Designing a nanobody against a Helcococcus kunzii PRD domain

The starting design was a nanobody (VHH) of 121 residues, modelled against a mostly helical site on a PRD domain-containing protein from Helcococcus kunzii. The target sequence may be just one domain of that protein.

Target: MMKERLEILLNSGVITQDIYDYSYKIYKKYFEKEEFNKDKVNIFITHLAMSLKRINEGDIIDKLDEDVYTQVKNSEVFYEALRFSKMIVNDLDVDIPNNEEEYLILHLGNILLERK

Starting design: QVQLVESGGGSVQAGGSLRLSCAASGVTLSNRDLGWFRQAPGKQREFVAAILTIKNSIYYADSVKGRFTITRDNAKNTMYLQMDSLKPEDTAVYYCNAKDPNDTSHGAGYWGQGTQVTVSS

Predicted structure:
């Protein structure tokens, strides 16, 4: 279960309570009752939690490979992945650096491609 | 009842400019995600530019960035695409789209009928 996975990260000290609460809220709002691939959703939510951790700690993730992101931008789902990313980031009320958002768009694109 | 009507297409030589308009009736553009798309003969429709309601964020496809400018006039309920430094590869039918910002379904929303842009070398 996604809740149990987030609890493991919280109880081990990898993420804070605030990050747990934000990540679980996003899971419940957009993914819990939808027919998305559960493994890809788990990857996205875990990545989101880790992105929030990096942001809180002032850590900077390496920029996504330009060729990889170009493939994402050329995909049939890019516009919807972009919109989905913006909705999620807006709900978090946190400034997400561009390099973090590119990874979110990548993972959201992967979820959307399986749904079609 | 809902209509999006593109206009401003035409023929122009490479290096020229055109301004496309997307006038809306029956729907308010100020509270929707807005996009320009294009489809060249034999190709899939591709994303060109967007204004998203969230923070009025603006995005461009790499192929048009720095040359095209998307804007919106809320008083006229109209969206625009200013196209400068046009290239033959910009030749396509251009479509505007308006979509509820909370709708995540693929391909949904309102579409215009398209306006032809032809750029000759």
């Amino acid at each position: 279960m996604m809740k149990e996975r987030l609890e493991i990260l919280l109880n081990s000290g990898v993420i804070t309570q605030d990050i747990y609460d934000y990540s679980y809220k996003i899971y419940k709002k957009y993914f819990e009752k939808e027919e998305f691939n559960k493994d890809k959703v788990n990857i996205f939510i875990t990545h989101l939690a880790m992105s929030l951790k990096r942001i809180n700690e002032g850590d900077i993730i390496d920029k996504l490979d330009e060729d990889v992101y170009t493939q994402v931008k050329n995909s049939e789902v890019f516009y919807e992945a972009l919109r989905f990313s913006k909705m999620i980031v807006n709900d978090l009320d946190v400034d997400i650096p561009n390099n973090e958002e590119e990874y979110l768009i990548l993972h959201l694109g992967n979820i959307l491609l399986e749904r079609k | 009842q809902v209509q999006l009507v593109e206009s401003g297409g035409g023929s122009v030589q490479a290096g020229g400019s055109l301004r496309l308009s997307c006038a809306a009736s029956g729907v308010t553009l100020s509270n929707r995600d807005l996009g320009w798309f294009r489809q060249a003969p034999g190709k899939q429709r591709e994303f060109v530019a967007a204004i998203l309601t969230i923070k009025n964020s603006i995005y461009y496809a790499d192929s048009v960035k720095g040359r095209f400018t998307i804007t919106r006039d809320n008083a006229k309920n109209t969206m625009y695409l200013q196209m400068d430094s046009l290239k033959p590869e910009d030749t396509a039918v251009y479509y505007c789209n308006a979509k509820d910002p909370n709708d995540t379904s693929h391909g949904a929303g309102y579409w215009g009928q398209g306006t032809q842009v032809t750029v000759s070398s």

Residues are numbered sequentially along each chain, not by an antibody scheme. Every structure and effect described here came from computational prediction, and none was measured.

The nanobody's framework residues F37 and F47, with A50 and L52 of CDR2, surrounded target Y79, and framework D62 formed a salt bridge with target K73. Binder L52, I54 and Y59 lay along the helical stretch from target L82 to N90. Target R83 paired with D33 of CDR1 and hydrogen-bonded to the CDR3 backbone at D100, P101 and D103. Also in CDR3, K99 paired with target E80, and T104 rested against target F84 and M87. This design was the first baseline, the best design so far, from which each mutant was made and against which it was judged.

Mutant 1. The bottom line on G35F/N97F/D103W was much poorer predicted binding. Binder G35 (CDR1) and N97 (CDR3) had only grazed target Y79, while the D103 backbone had bonded to target R83. The mutant could not be placed reliably on the target. The new aromatic rings may have needed more room than was available, but no single substitution could be blamed.

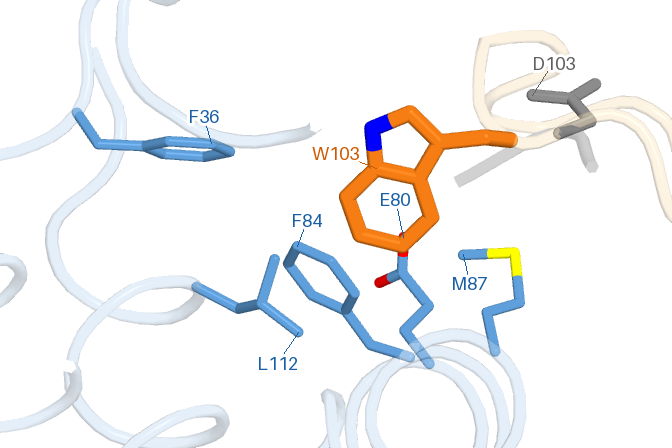
D103W near target F36, E80, F84, M87 and L112, with the old side chain in gray, the new one in orange and target residues in blue. The close-ups each come from a single predicted structure, whose polar contacts are dashed; the description keeps to bonds found in a majority of the models.

Mutant 2. The predicted effect of L52V/K55N/S105H on affinity was strongly detrimental. Binder L52 had touched target Y79, L82 and R83, whereas K55 had no lasting partner and S105 just brushed target E80. No dependable binding arrangement emerged. Shortening the leucine could have left a hydrophobic gap, though the other substitutions may have contributed.

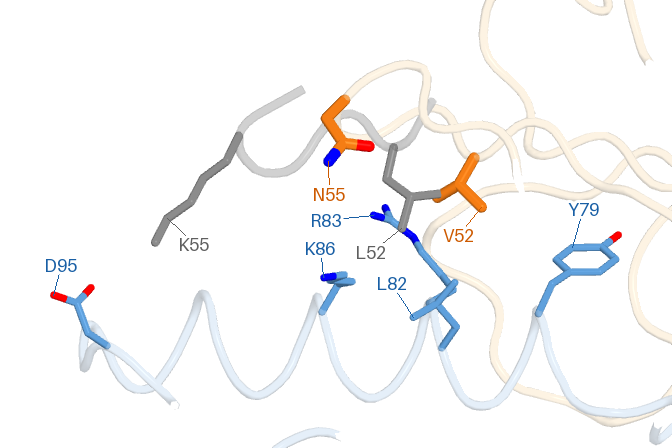
L52V and K55N with target Y79, L82, R83, K86 and D95.

Mutant 3. When A50W/I54Y/K99Q went into the binder, predicted affinity fell steeply. Binder A50 had sat against target Y79, I54 against K86, M87 and N90, and K99 had paired with E80. The mutant's position was left uncertain. Crowding by the larger CDR2 side chains and loss of the lysine's charge were both possible causes.

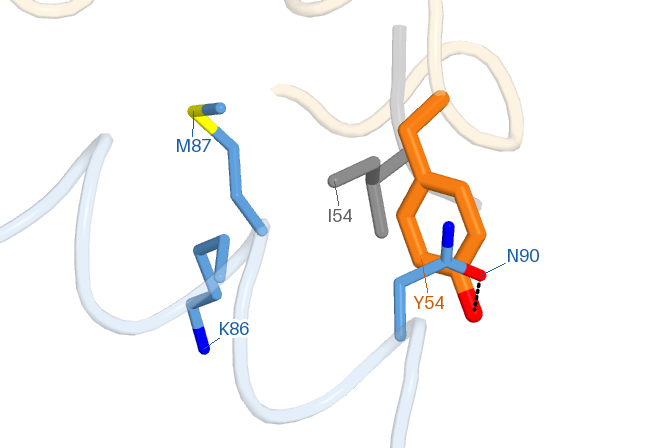
I54Y with target K86, M87 and N90.

Mutant 4. For K55G/T104V/S105K, the bottom line was far weaker modelled binding. Of these binder residues, only T104 had made firm contacts, with target F84 and M87, and the mutant gave no trustworthy complex. Valine is close to threonine in shape, so suspicion fell more naturally on the added CDR3 charge or the flexible glycine in CDR2. Neither was tested alone.

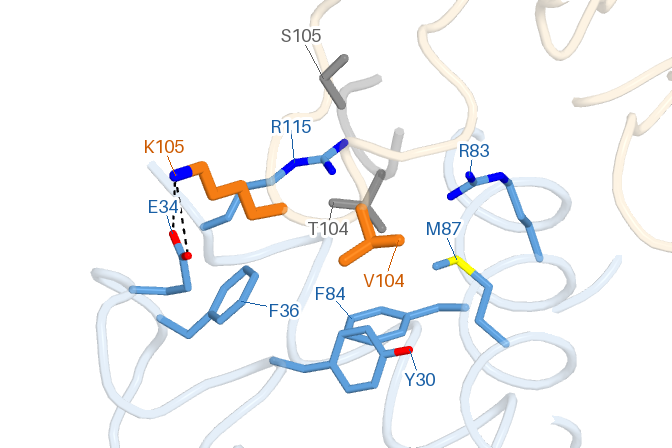
T104V and S105K with target Y30, E34, F36, R83, F84, M87 and R115.

Mutant 5. The expected effect of K99E on affinity was severely detrimental. Binder K99 had formed a salt bridge with target E80 while lying against the like-charged R83. With glutamate there, the binder found no settled placement. The reversal put an acid where it could face E80, and the starting CDR3 may have had too little other support to absorb that.

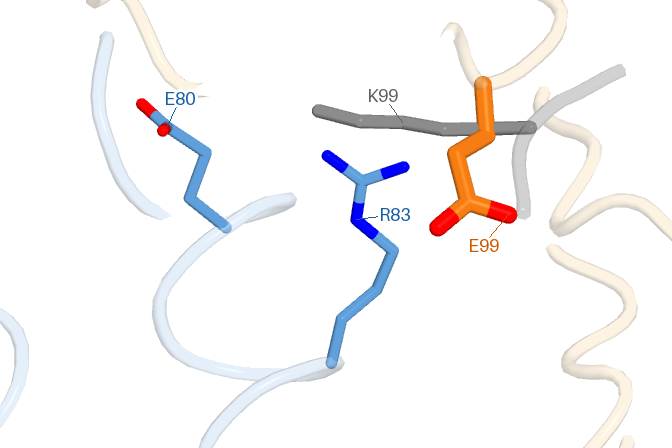
K99E with target E80 and R83.

Mutant 6. With D103G in the binder, computed affinity dropped sharply. D103 had bonded to target R83 through its backbone, which glycine could also have done, so the contacts did not explain the loss of a reliable binding mode. Glycine may have made the starting CDR3 too flexible to hold its shape.

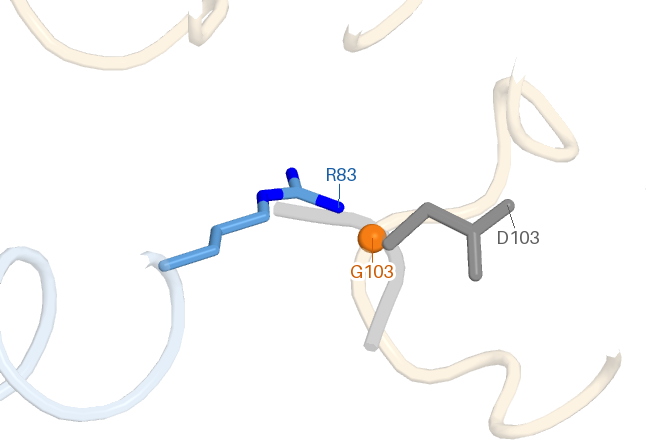
D103G with target R83.

Mutant 7. Y59G/K99N/P101M came down to much poorer predicted binding. Binder Y59 had covered target L82 and K86 and hydrogen-bonded to the latter, K99 had paired with E80, and the P101 backbone had bonded to R83. No convincing complex remained. Losing a ring, a charge and a backbone restraint together left the cause unresolved.

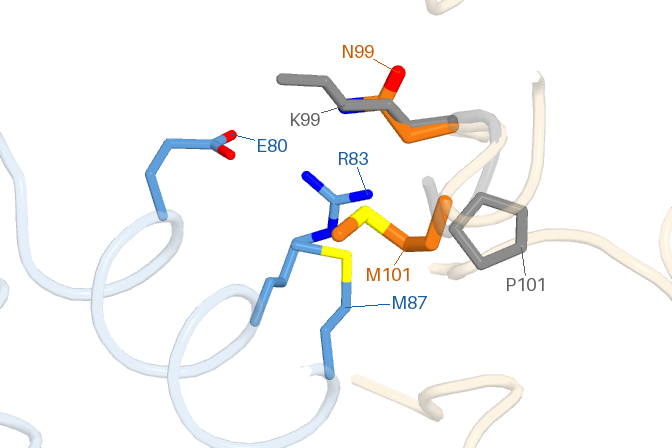
P101M and K99N, laid onto the earlier design's pose, with target E80, R83 and M87.

Mutant 8. The modelled effect of Y59P on affinity was highly unfavorable, and the binder's placement became unreliable. Tyrosine had suited target L82 and K86, offering a ring to their aliphatic parts along with a hydrogen bond to the lysine. Proline lacked that reach and may also have distorted the strand at the end of CDR2.

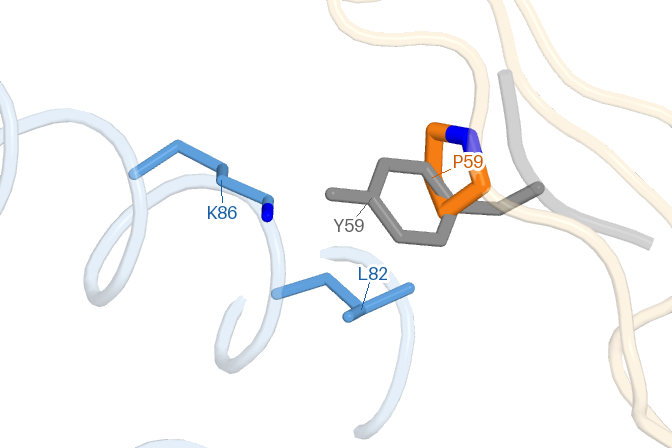
Y59P with target L82 and K86.

Mutant 9. When T53A/T104V/S105I was introduced, predicted affinity rose. Binder position 53 had no lasting target contact before or after. V104 kept target F84 and traded M87 for Y30 and R83. Where serine had only skimmed target E80, I105 nestled among Y30, E34, F36 and F84, and its backbone bonded to R115. Binder H106 gained a hydrogen bond to target E34, while P101 and D103 lost theirs to R83. Burying nonpolar side chains in this aromatic patch plausibly outweighed those losses, although no substitution was isolated. All three were carried into the new baseline.

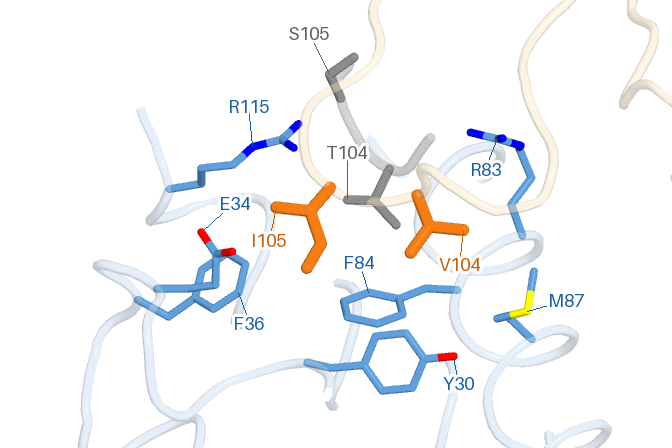
T104V and S105I with target Y30, E34, F36, R83, F84, M87 and R115.

Mutant 10. The bottom line on Y59W/D100Y/H106R was far poorer expected binding. These binder positions had supplied hydrogen bonds to target K86, R83 and E34, respectively, and the mutant had no well-defined placement. Each replacement was larger than the original, so crowding at any of them was conceivable.

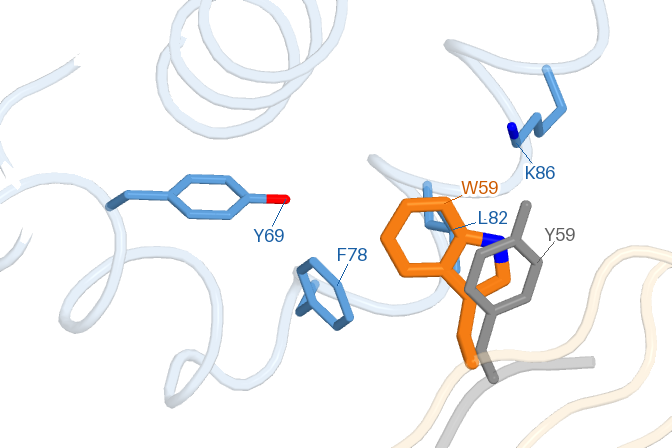
Y59W with target Y69, F78, L82 and K86.

Mutant 11. The computed effect of D100G on affinity was detrimental. The backbone hydrogen bond to target R83 survived, and binder H106 even gained packing against target E34, so the contacts offered no explanation. As at position 103, glycine may have loosened CDR3.

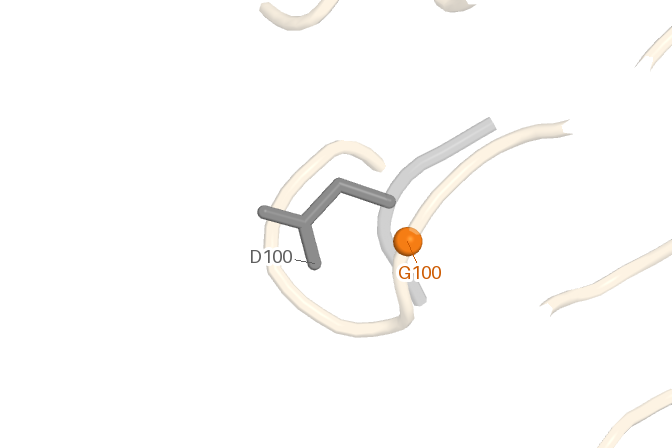
D100G, with no target residue close enough to be drawn.

Mutant 12. When K99E was put into the current baseline, predicted affinity held about level. The salt bridge to target E80 and the like-charge approach to R83 both disappeared, while contact with R83 remained. Binder V104 gained contact with target E80, and I54 lost M87. The contrast with mutant 5 suggested that CDR3, now anchored in the aromatic patch, depended less on the salt bridge. The baseline kept K99.

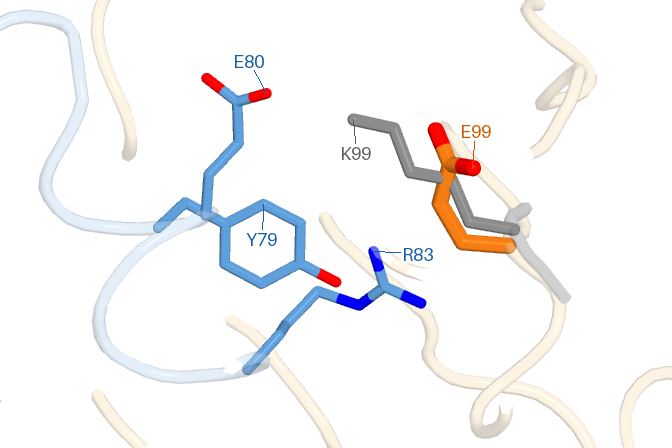
K99E with target Y79, E80 and R83.

Mutant 13. For L52W, the upshot was poorer predicted binding. Tryptophan kept the leucine's contacts with target Y79, R83 and K86, and added L82 and a hydrogen bond to Y79. Its binder neighbors lost ground, however: F47 left target F78, A50 left Y79, and Y59 lost its bond to K86. The large ring probably propped the surrounding surfaces apart.

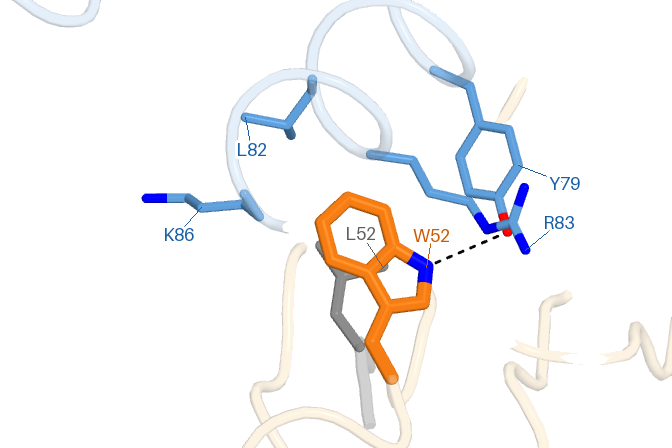
L52W with target Y79, L82, R83 and K86.

Mutant 14. The effect of H106P on predicted affinity was unfavorable. Histidine had hydrogen-bonded to target E34, whereas proline lay against E80. Binder K99 also gained packing with E80, and P101 and D103 recovered their backbone bonds to R83, but V104 lost R83 and I105 lost Y30 and E34. Proline seemed to have shifted the loop, and the restored bonds apparently did not compensate for the lost histidine interaction and altered packing.

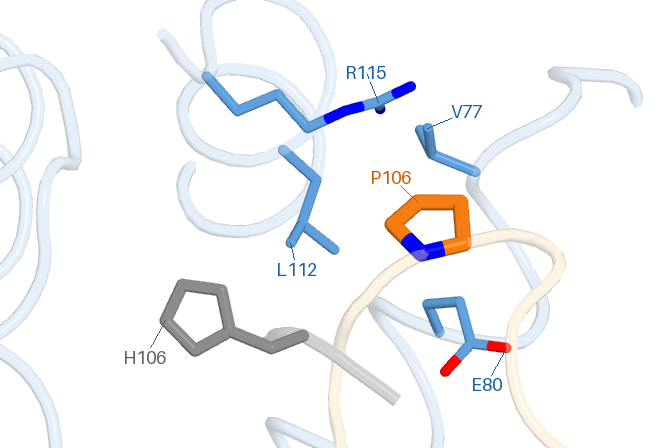
H106P, with the old binder laid onto the new pose, beside target V77, E80, L112 and R115.

Mutant 15. Once K99E/I105V/H106F was in the binder, modelled affinity fell a long way, and no credible complex was found. K99E alone had been tolerated in this baseline, which pointed to the other substitutions or to the combination. Valine may have underfilled the target's aromatic patch, and phenylalanine could not reproduce histidine's side-chain bonding to target E34.

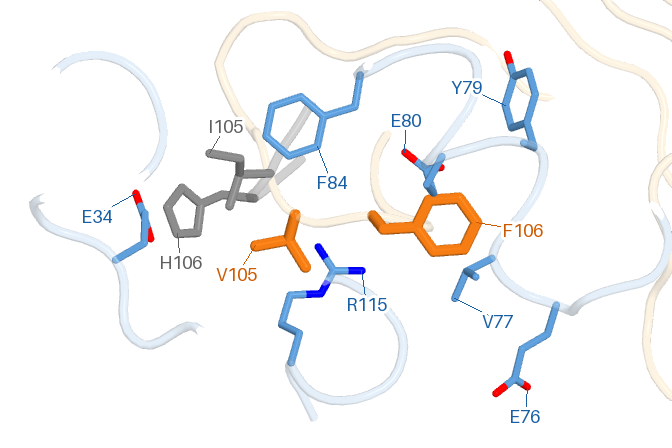
I105V and H106F, laid onto the earlier design's pose, with target E34, E76, V77, Y79, E80, F84 and R115.

Mutant 16. The bottom line on D33E/L52V/D103S was much weaker computed binding. Binder D33 had formed a salt bridge with target R83, L52 had met Y79, R83 and K86, and D103 had only skirted R83. The mutant's placement was unresolved. A longer acid might have misaligned the salt bridge. L52V had also appeared in mutant 2, making it a suspect, though it was never tested alone.

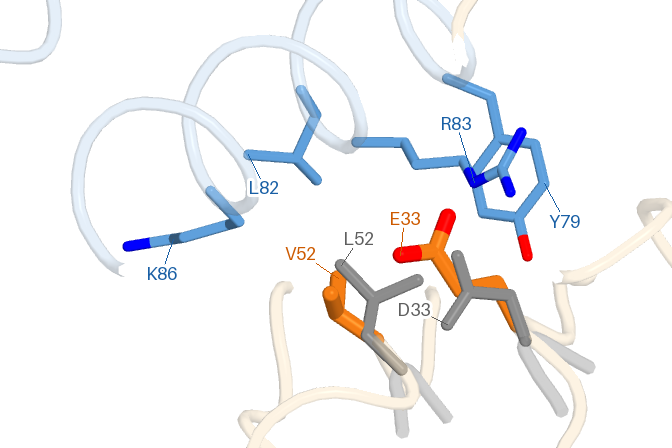
L52V and D33E with target Y79, L82, R83 and K86.

Mutant 17. The predicted effect of I105P on affinity was beneficial. Proline kept target F36 and F84 and the backbone bond to R115, and exchanged Y30 and E34 for L112. Binder K99 also gained contact with target Y79. The compact nonpolar ring probably fitted this hydrophobic patch while stiffening the loop in a useful shape. This mutant became the baseline.

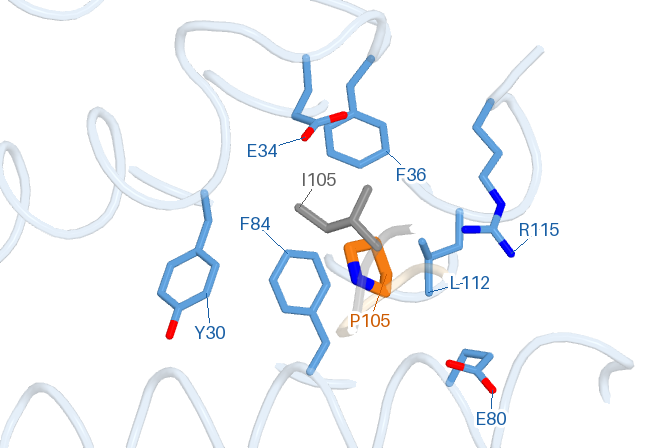
I105P with target Y30, E34, F36, E80, F84, L112 and R115.

Mutant 18. When I54R/Y59S/D100L entered the binder, expected affinity fell heavily. Binder I54 had lain against target M87 and N90, Y59 against L82 and K86, and the D100 backbone had bonded to R83. The mutant could not be positioned with any certainty. Losing the tyrosine fitted the result of mutant 8, but an arginine near target K86 or the altered CDR3 could also have mattered.

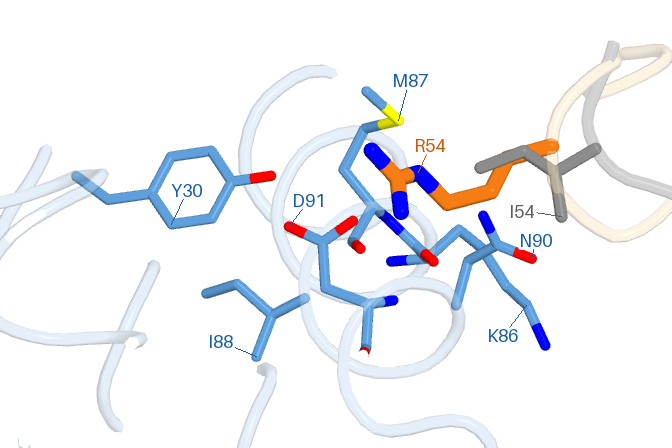
I54R, laid onto the earlier design's pose, with target Y30, K86, M87, I88, N90 and D91.

Mutant 19. V104A came down to essentially unchanged predicted binding. Alanine kept the valine's contacts with target R83 and M87 but lost F84. Binder K99 also lost target Y79, and P105 lost F36. These contacts appeared dispensable here, perhaps because P105 still covered F84. The baseline kept V104.

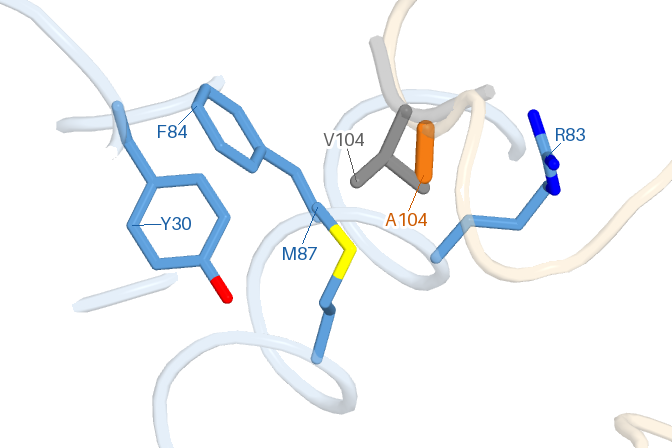
V104A with target Y30, R83, F84 and M87.

The best design overall was mutant 17, which carried T53A/T104V/S105P relative to the start. Its predicted binding was far better than the starting design's, although its modelled interface was only moderately certain.

Final design: QVQLVESGGGSVQAGGSLRLSCAASGVTLSNRDLGWFRQAPGKQREFVAAILAIKNSIYYADSVKGRFTITRDNAKNTMYLQMDSLKPEDTAVYYCNAKDPNDVPHGAGYWGQGTQVTVSS

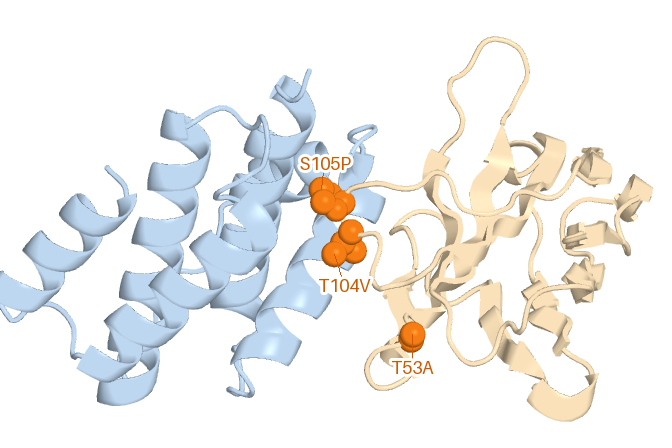
The whole final complex, with the target in pale blue, the binder in pale orange and the side chains that differ from the start as orange spheres.

The predictions favored a binder that covered two hydrophobic areas of this target. One, around target F78, Y79 and L82, took binder F37, F47, A50, L52 and Y59. Leucine was preferred to tryptophan at 52, and every mutant lacking the tyrosine at 59 fared much worse. The other, around target F36, F84, M87 and L112, took compact nonpolar residues in CDR3: valine or alanine at 104 and, best of those tried, proline at 105. Binder I54 added nonpolar contact with target M87 and N90.

The favored design also paired binder D33 and the D100 backbone with target R83, D62 with K73, H106 with E34, and the P105 backbone with R115. The salt bridge from binder K99 to target E80 seemed important in the starting design but dispensable after CDR3 gained its nonpolar contacts. The predictions argued against glycine at 100 or 103, proline at 59 or 106, and added bulk at 52, where new contacts came at the expense of neighboring ones.